A cysteine in a loop, just ahead of a helix bearing proline, leucine and several arginines, marks this site on tRNA 2-thiouridine synthesizing protein A from Halobacteria. The design set against it was a 63-residue minibinder.

Target: MECVDVTGEVCPRPALIVRRRLSDLEPDDELLVRGDYPPAKRNLRRTCTKHGYDVEDRPPSEDRDGGFELLIRPTEAAGSRRRAEDDDRR

Starting binder: PSEEELEEKLERVFLELLEKYKNGGSKEEVLRELRERVKKVSGGNEDIIDLMVDSFEIAIEEQ

Predicted structure:
Amino acid sequence: MECVDVTGEVCPRPALIVRRRLSDLEPDDELLVRGDYPPAKRNLRRTCTKHGYDVEDRPPSEDRDGGFELLIRPTEAAGSRRRAEDDDRR
Amino acid sequence: PSEEELEEKLERVFLELLEKYKNGGSKEEVLRELRERVKKVSGGNEDIIDLMVDSFEIAIEEQ
């Protein structure tokens, strides 16, 4: 799992940083994004979904007031359907 | 050019146009210029253009 922290960054840097990290991400890997700027969270969710990534809101592993964590995966469109489709495609 | 160099160019364009908007520039005209300059810098990458426009609209809402 790859991690990136965009705390203290403001638009457009969080989206640009995450885009770069996702472009290097292996298809079976994931990117955990941490930040503290709510508009960046909204931006990241929108842009990552547009590019076919699965985006999951995660509660922070620590008590981080005002922060966010997003788990971003290369798309399998639907996790449960991915399991069924993988069986069919093999 | 490296991805970092691309990002630096994109950020510069973004900040210049945000400043123009803050100084009284028209939202529509600034966004049009943003799309044109990002298109030039990114080689017409629609995903980057959309990302930059979305980020810009969010940034001006914070103003």

Every structure here was predicted and every binding outcome inferred from those models, with nothing measured.

Binder helices 1 and 3 formed the starting interface. Their L10, F14, L51 and M52 covered a nonpolar patch made by target C11, P12, A15 and L16, while acidic side chains paired with the surrounding target R13, R19, R20, R42, R46 and K50.

The first step, F14->Y, left computed binding unchanged. Either ring on helix 1 rested against target C11 and P12, and the added hydroxyl found no hydrogen-bond partner on the target. The starting design remained the running best.

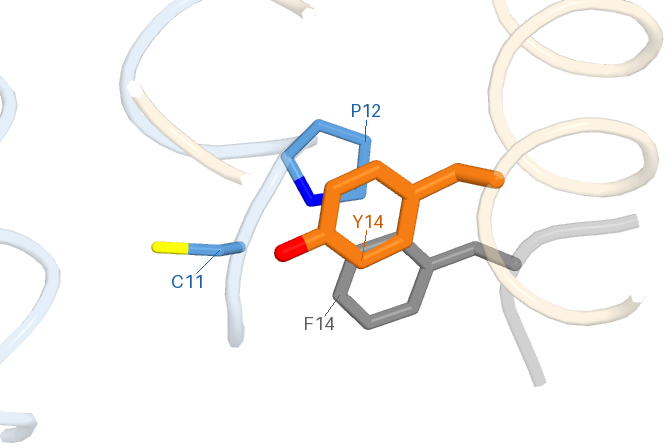
F14->Y beside target C11 and P12, with the old side chain gray, the new one orange and target residues blue. Only one of the repeated predictions is pictured each time, with dashes for its possible hydrogen bonds; only those that persist from model to model count as bonds in the text.

E4->L + E11->I + D47->M was computed to be favorable and became the running best. On helix 1, L4 only grazed target R20, while I11 gave up a salt bridge to target R13 but lay against both R13 and L16. On helix 3, M47 traded a hydrogen bond to target H51 for broader packing across R19, C48, H51 and Y53, and binder D50 took over the bond. Burying more nonpolar surface probably helped, though no replacement can be credited alone.

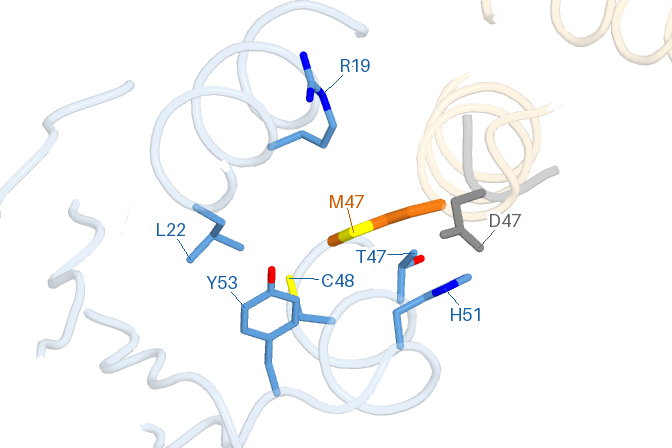
D47->M among target R19, C48, H51 and Y53.

E62->A made no predicted difference and was not kept. Alanine, at the end of helix 3, lost most of the glutamate's contact with target Y37, suggesting that this contact mattered little.

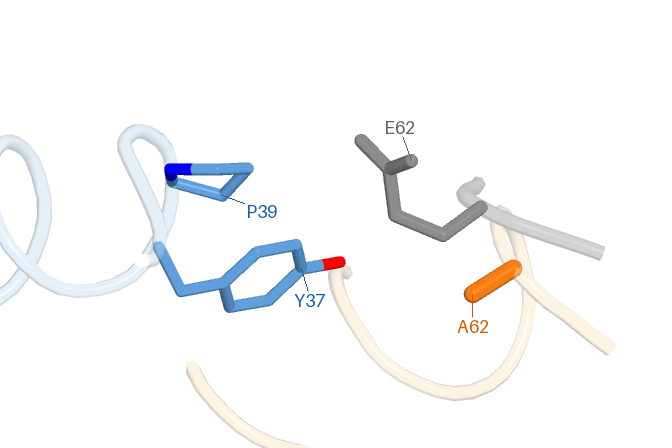
E62->A near target Y37 and P39.

With L6->V + I11->L + F14->A, computed binding went down. These helix 1 replacements left the partners of positions 6 and 11 unchanged, but A14 scarcely reached target P12, where phenylalanine had covered both C11 and P12. Binder M52 also left P12, and binder S55 lost its hydrogen bond to target N43. Uncovering the proline is a plausible cause, although the replacements were not separated.

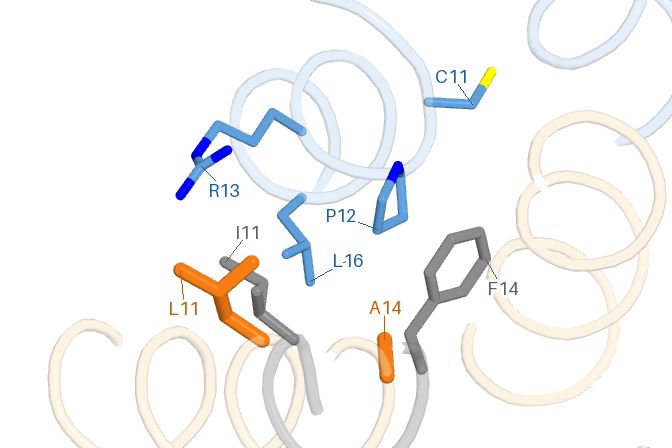
I11->L + F14->A against target C11, P12, R13 and L16.

N45->D was computed to be neutral and was set aside. This binder loop position, previously without a lasting contact, formed a salt bridge to target R19 as binder E3 lost its own. One ion pair may simply have displaced another.

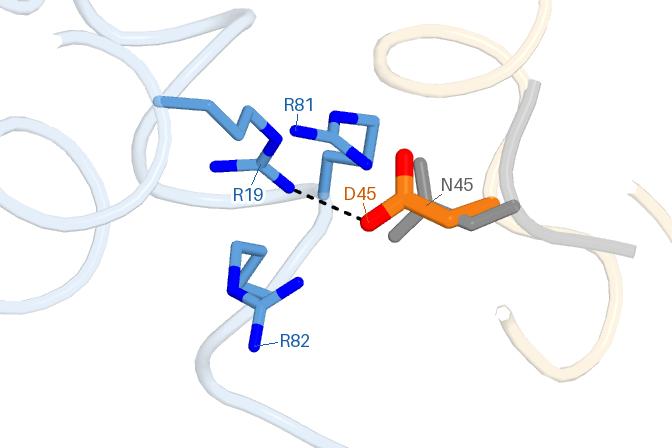
N45->D with target R19, R81 and R82.

E7->N + L10->Y + I11->F brought a predicted loss. On helix 1, N7 lacked the glutamate's salt bridge to target R20 and most of its contact with L16. Binder Y10 stayed on target L16, while binder F11 kept target R13 but exchanged L16 for P12. The bridge from binder E3 to target R19 also disappeared, so weaker charge pairing may have contributed, as may the bulk of the rings.

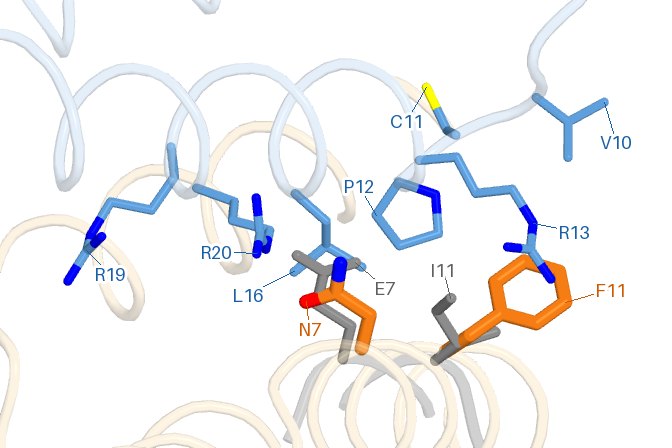
E7->N + I11->F facing target P12, R13, L16 and R20.

Computed binding held level with F14->V + D54->W + E62->F, which was not carried forward. V14 on helix 1 retained target P12 but released C11. On helix 3, W54 replaced polar bonds to target R46 and T47 with packing along R46, T47 and K50, and position 62 shifted from target Y37 to P38 and P39. New packing may have offset the losses, which included binder S55's contacts with target C11, P12 and N43.

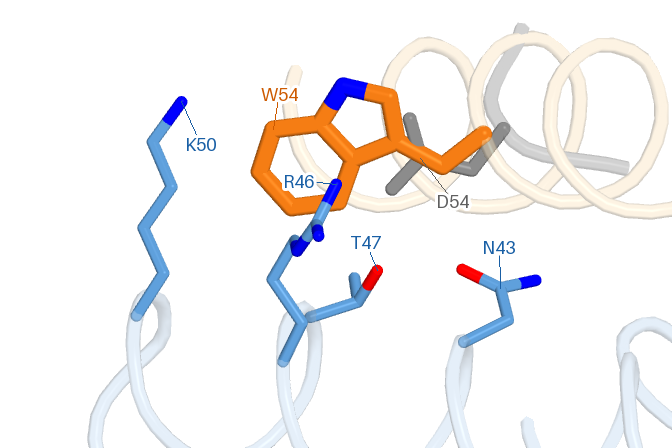
D54->W alongside target N43, R46, T47 and K50.

L6->E had no appreciable predicted effect. The helix 1 leucine had only brushed target R19, and glutamate made no persistent contact despite its complementary charge.

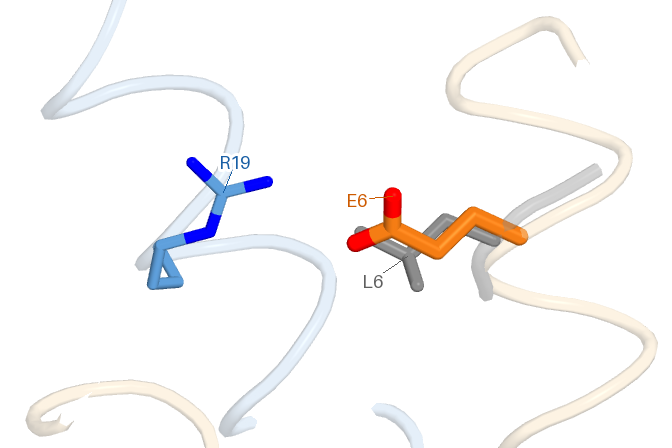
L6->E near target R19.

M47->L was expected neither to help nor to hurt, and methionine stayed. Leucine on helix 3 still met target R19 and H51 but no longer C48 or Y53, so methionine's longer reach appeared dispensable.

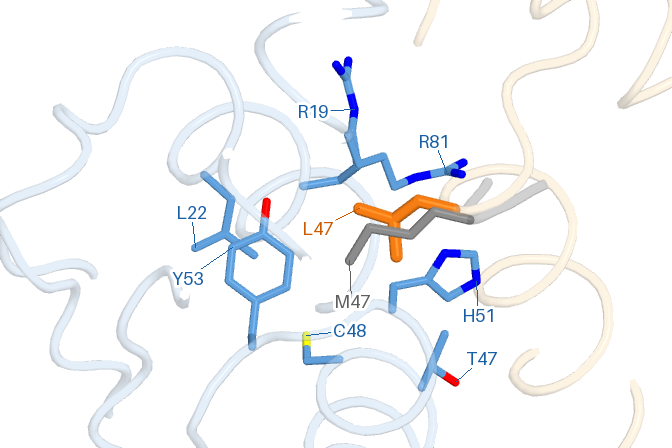
M47->L with target R19, C48, H51 and Y53.

L10->Y + I11->Y + S55->Y was computed to be unfavorable. On helix 3, the small serine had fitted against target C11 and P12 and hydrogen-bonded to N43. Tyrosine spread onto target P14, A15 and A40 but lost that bond. On helix 1, Y10 kept target L16, and Y11 moved from target R13 and L16 to P12. Binder E7 lost its bridge to target R20, which binder E3 took up in place of target R19. The large rings may have disturbed how the helices sat.

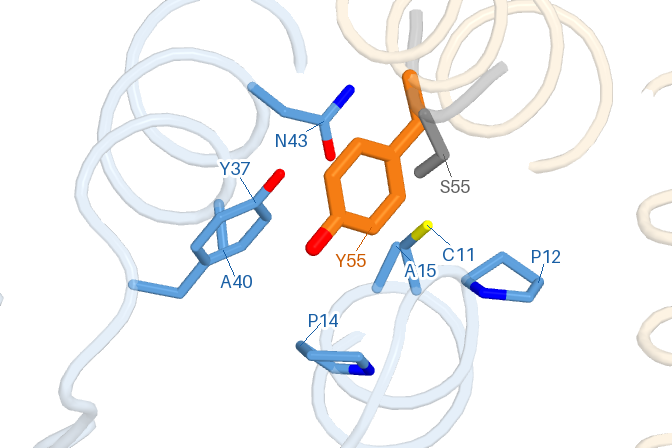
S55->Y among target C11, P12, P14, A15, A40 and N43.

L51->I gave a predicted gain and became the running best. In the middle of the interface, isoleucine on helix 3 kept leucine's contacts with target A15, R19 and T47 and added L16, which binder I11 released. Binder D54 also gained a hydrogen bond to target N43. Since the side chains are isomers, shape is the likely explanation: branching nearer the backbone seemed to suit this patch.

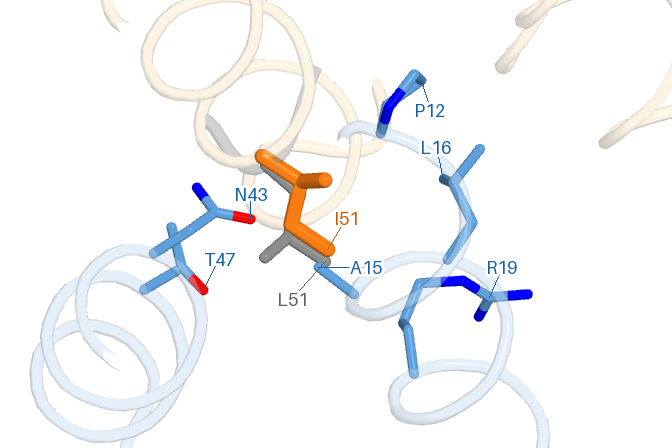
L51->I against target A15, L16, R19 and T47.

Tried on this new background, N45->D did not move computed binding. Asparagine and aspartate alike merely skimmed target R19 from the binder's loop, and no salt bridge formed.

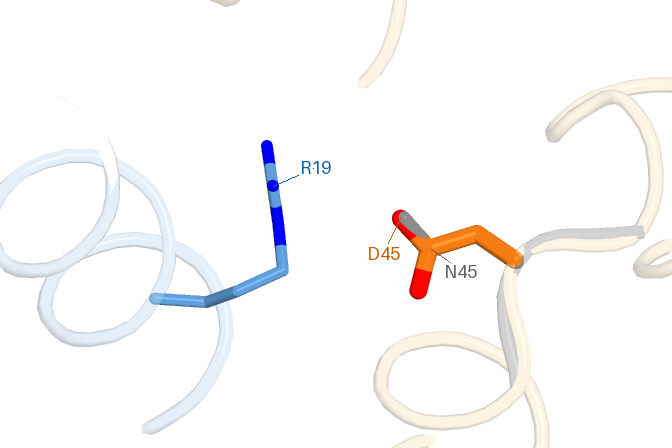
N45->D beside target R19.

The step I58->W ended in a predicted tie, leaving isoleucine in place. It had lain across target P39, R42 and N43 from helix 3, whereas the larger tryptophan engaged only P39. A new salt bridge from binder D54 to target R42 may have compensated.

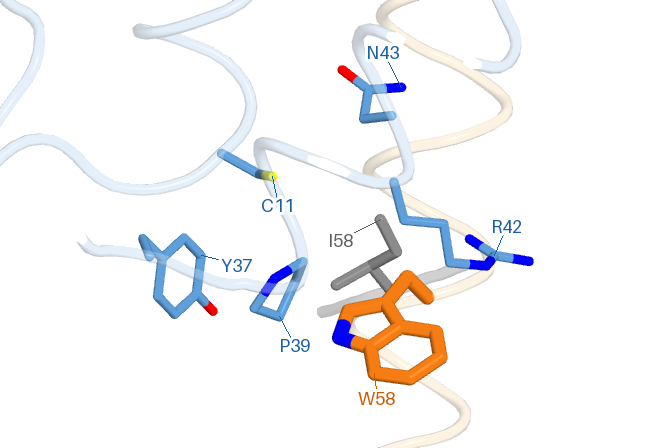
I58->W near target P39, R42 and N43.

R12->E left computed binding where it was. Neither side chain at this helix 1 position held a contact with the target, and extra negative charge away from the basic site brought no evident benefit.

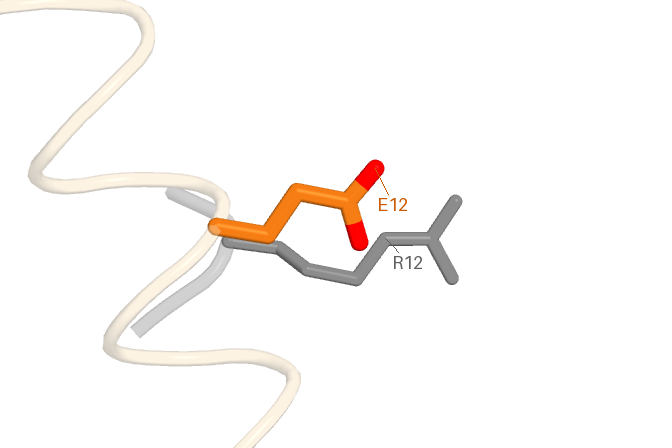
R12->E on the binder, with no target residue close enough to draw.

For E46->H, the prediction was again no change. Both residues on helix 3 made only glancing contact with target H51, probably too little for their chemistry to matter.

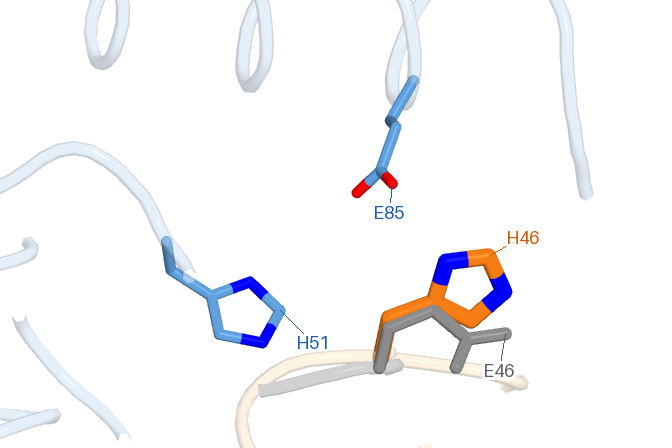
E46->H with target H51 and E85.

E62->A, repeated on the current running best, was computed to be neutral. This time it removed a hydrogen bond to target Y37. Such bonds at the edge of an interface compete with water, which may explain why this one was expendable.

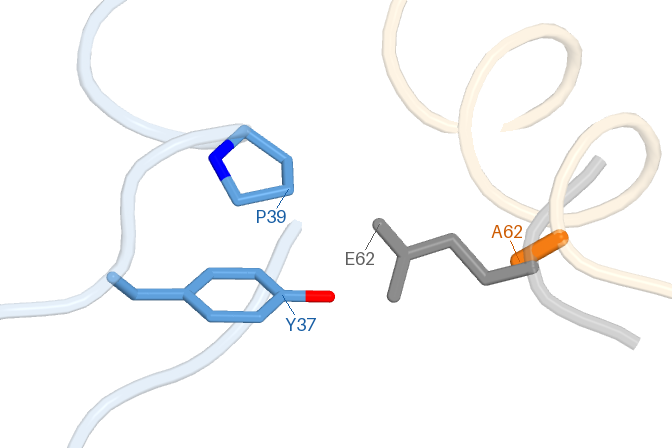
E62->A beside target Y37 and P39.

Computed binding went up with A59->V, which joined the running best. Alanine on helix 3 had made no stable contact, whereas valine reached target C11. Binder I11 settled onto target P12, and binder D54 leaned on target R46 and moved its hydrogen bond from N43 to T47, while binder D50 lost target K50. Covering the fairly nonpolar cysteine with a small branched side chain probably helped, though these other shifts may have shared in the effect.

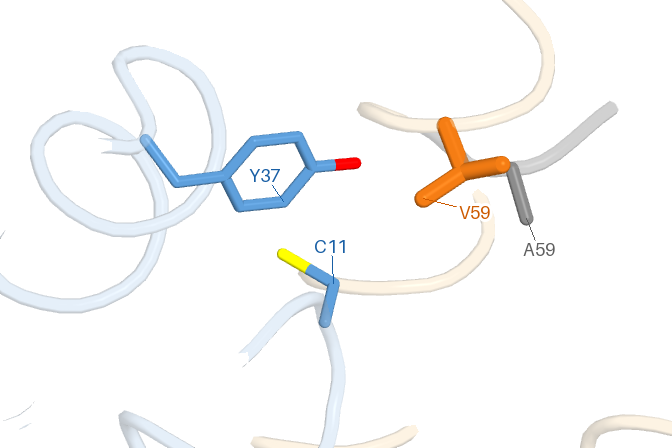
A59->V next to target C11 and Y37.

E7->R was expected to hurt and was rejected. Arginine on helix 1 still lay against target L16, but the salt bridge to R20 was gone, and binder D54 lost its bonds to target T47 and K50. Putting a positive charge beside the target's arginines, in place of an ion pair, was the likely cost. This agreed with the earlier predicted loss involving E7->N.

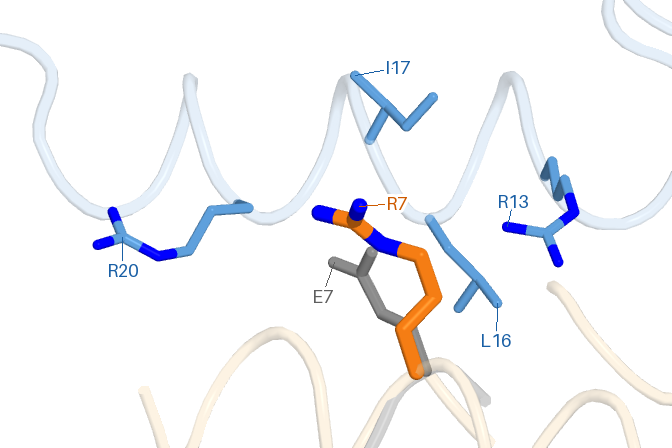
E7->R facing target R13, L16, I17 and R20.

The best design overall carried E4->L + E11->I + D47->M + L51->I + A59->V. Its computed binding was far better than that of the start, and its interface was predicted with confidence.

Final binder: PSELELEEKLIRVFLELLEKYKNGGSKEEVLRELRERVKKVSGGNEMIIDIMVDSFEIVIEEQ

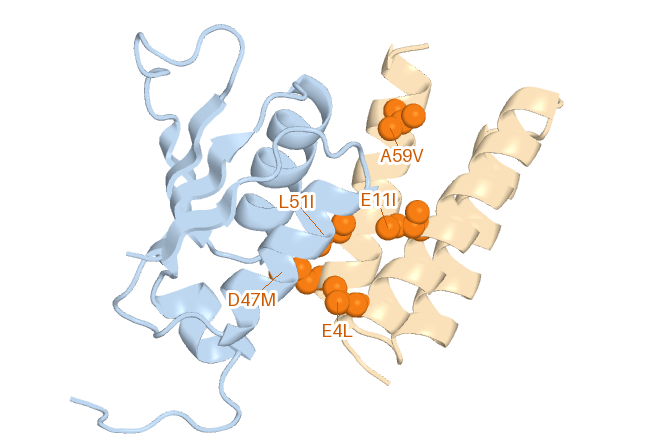
The final complex, with the target pale blue, the binder pale orange and side chains that differ from the start as orange spheres.

Against this target, the predictions favored a closely fitted nonpolar center with an acidic border. The clearest preferences were binder I51, over target A15, L16, R19 and T47, and binder V59, on target C11, since each gave a predicted gain alone. Binder L10, I11, F14 and M52 completed the cover over target P12 and L16. Aliphatic residues at binder positions 11 and 47 were favored as part of a group, with methionine or leucine serving about equally at 47. At the border, the models preferred glutamate at binder position 7, opposite target R20. Binder E3, D54 and E61 also paired with target R19, K50 and R42, respectively, and the small binder S55 bonded to target N43, though none of these was varied alone.

The predictions argued against a positive charge at binder position 7. Less certainly, because the replacements came in groups, they disfavored alanine at 14 and aromatic rings at 10, 11 and 55. The single replacements tried at peripheral binder positions 6, 12, 45, 46 and 62 made little computed difference.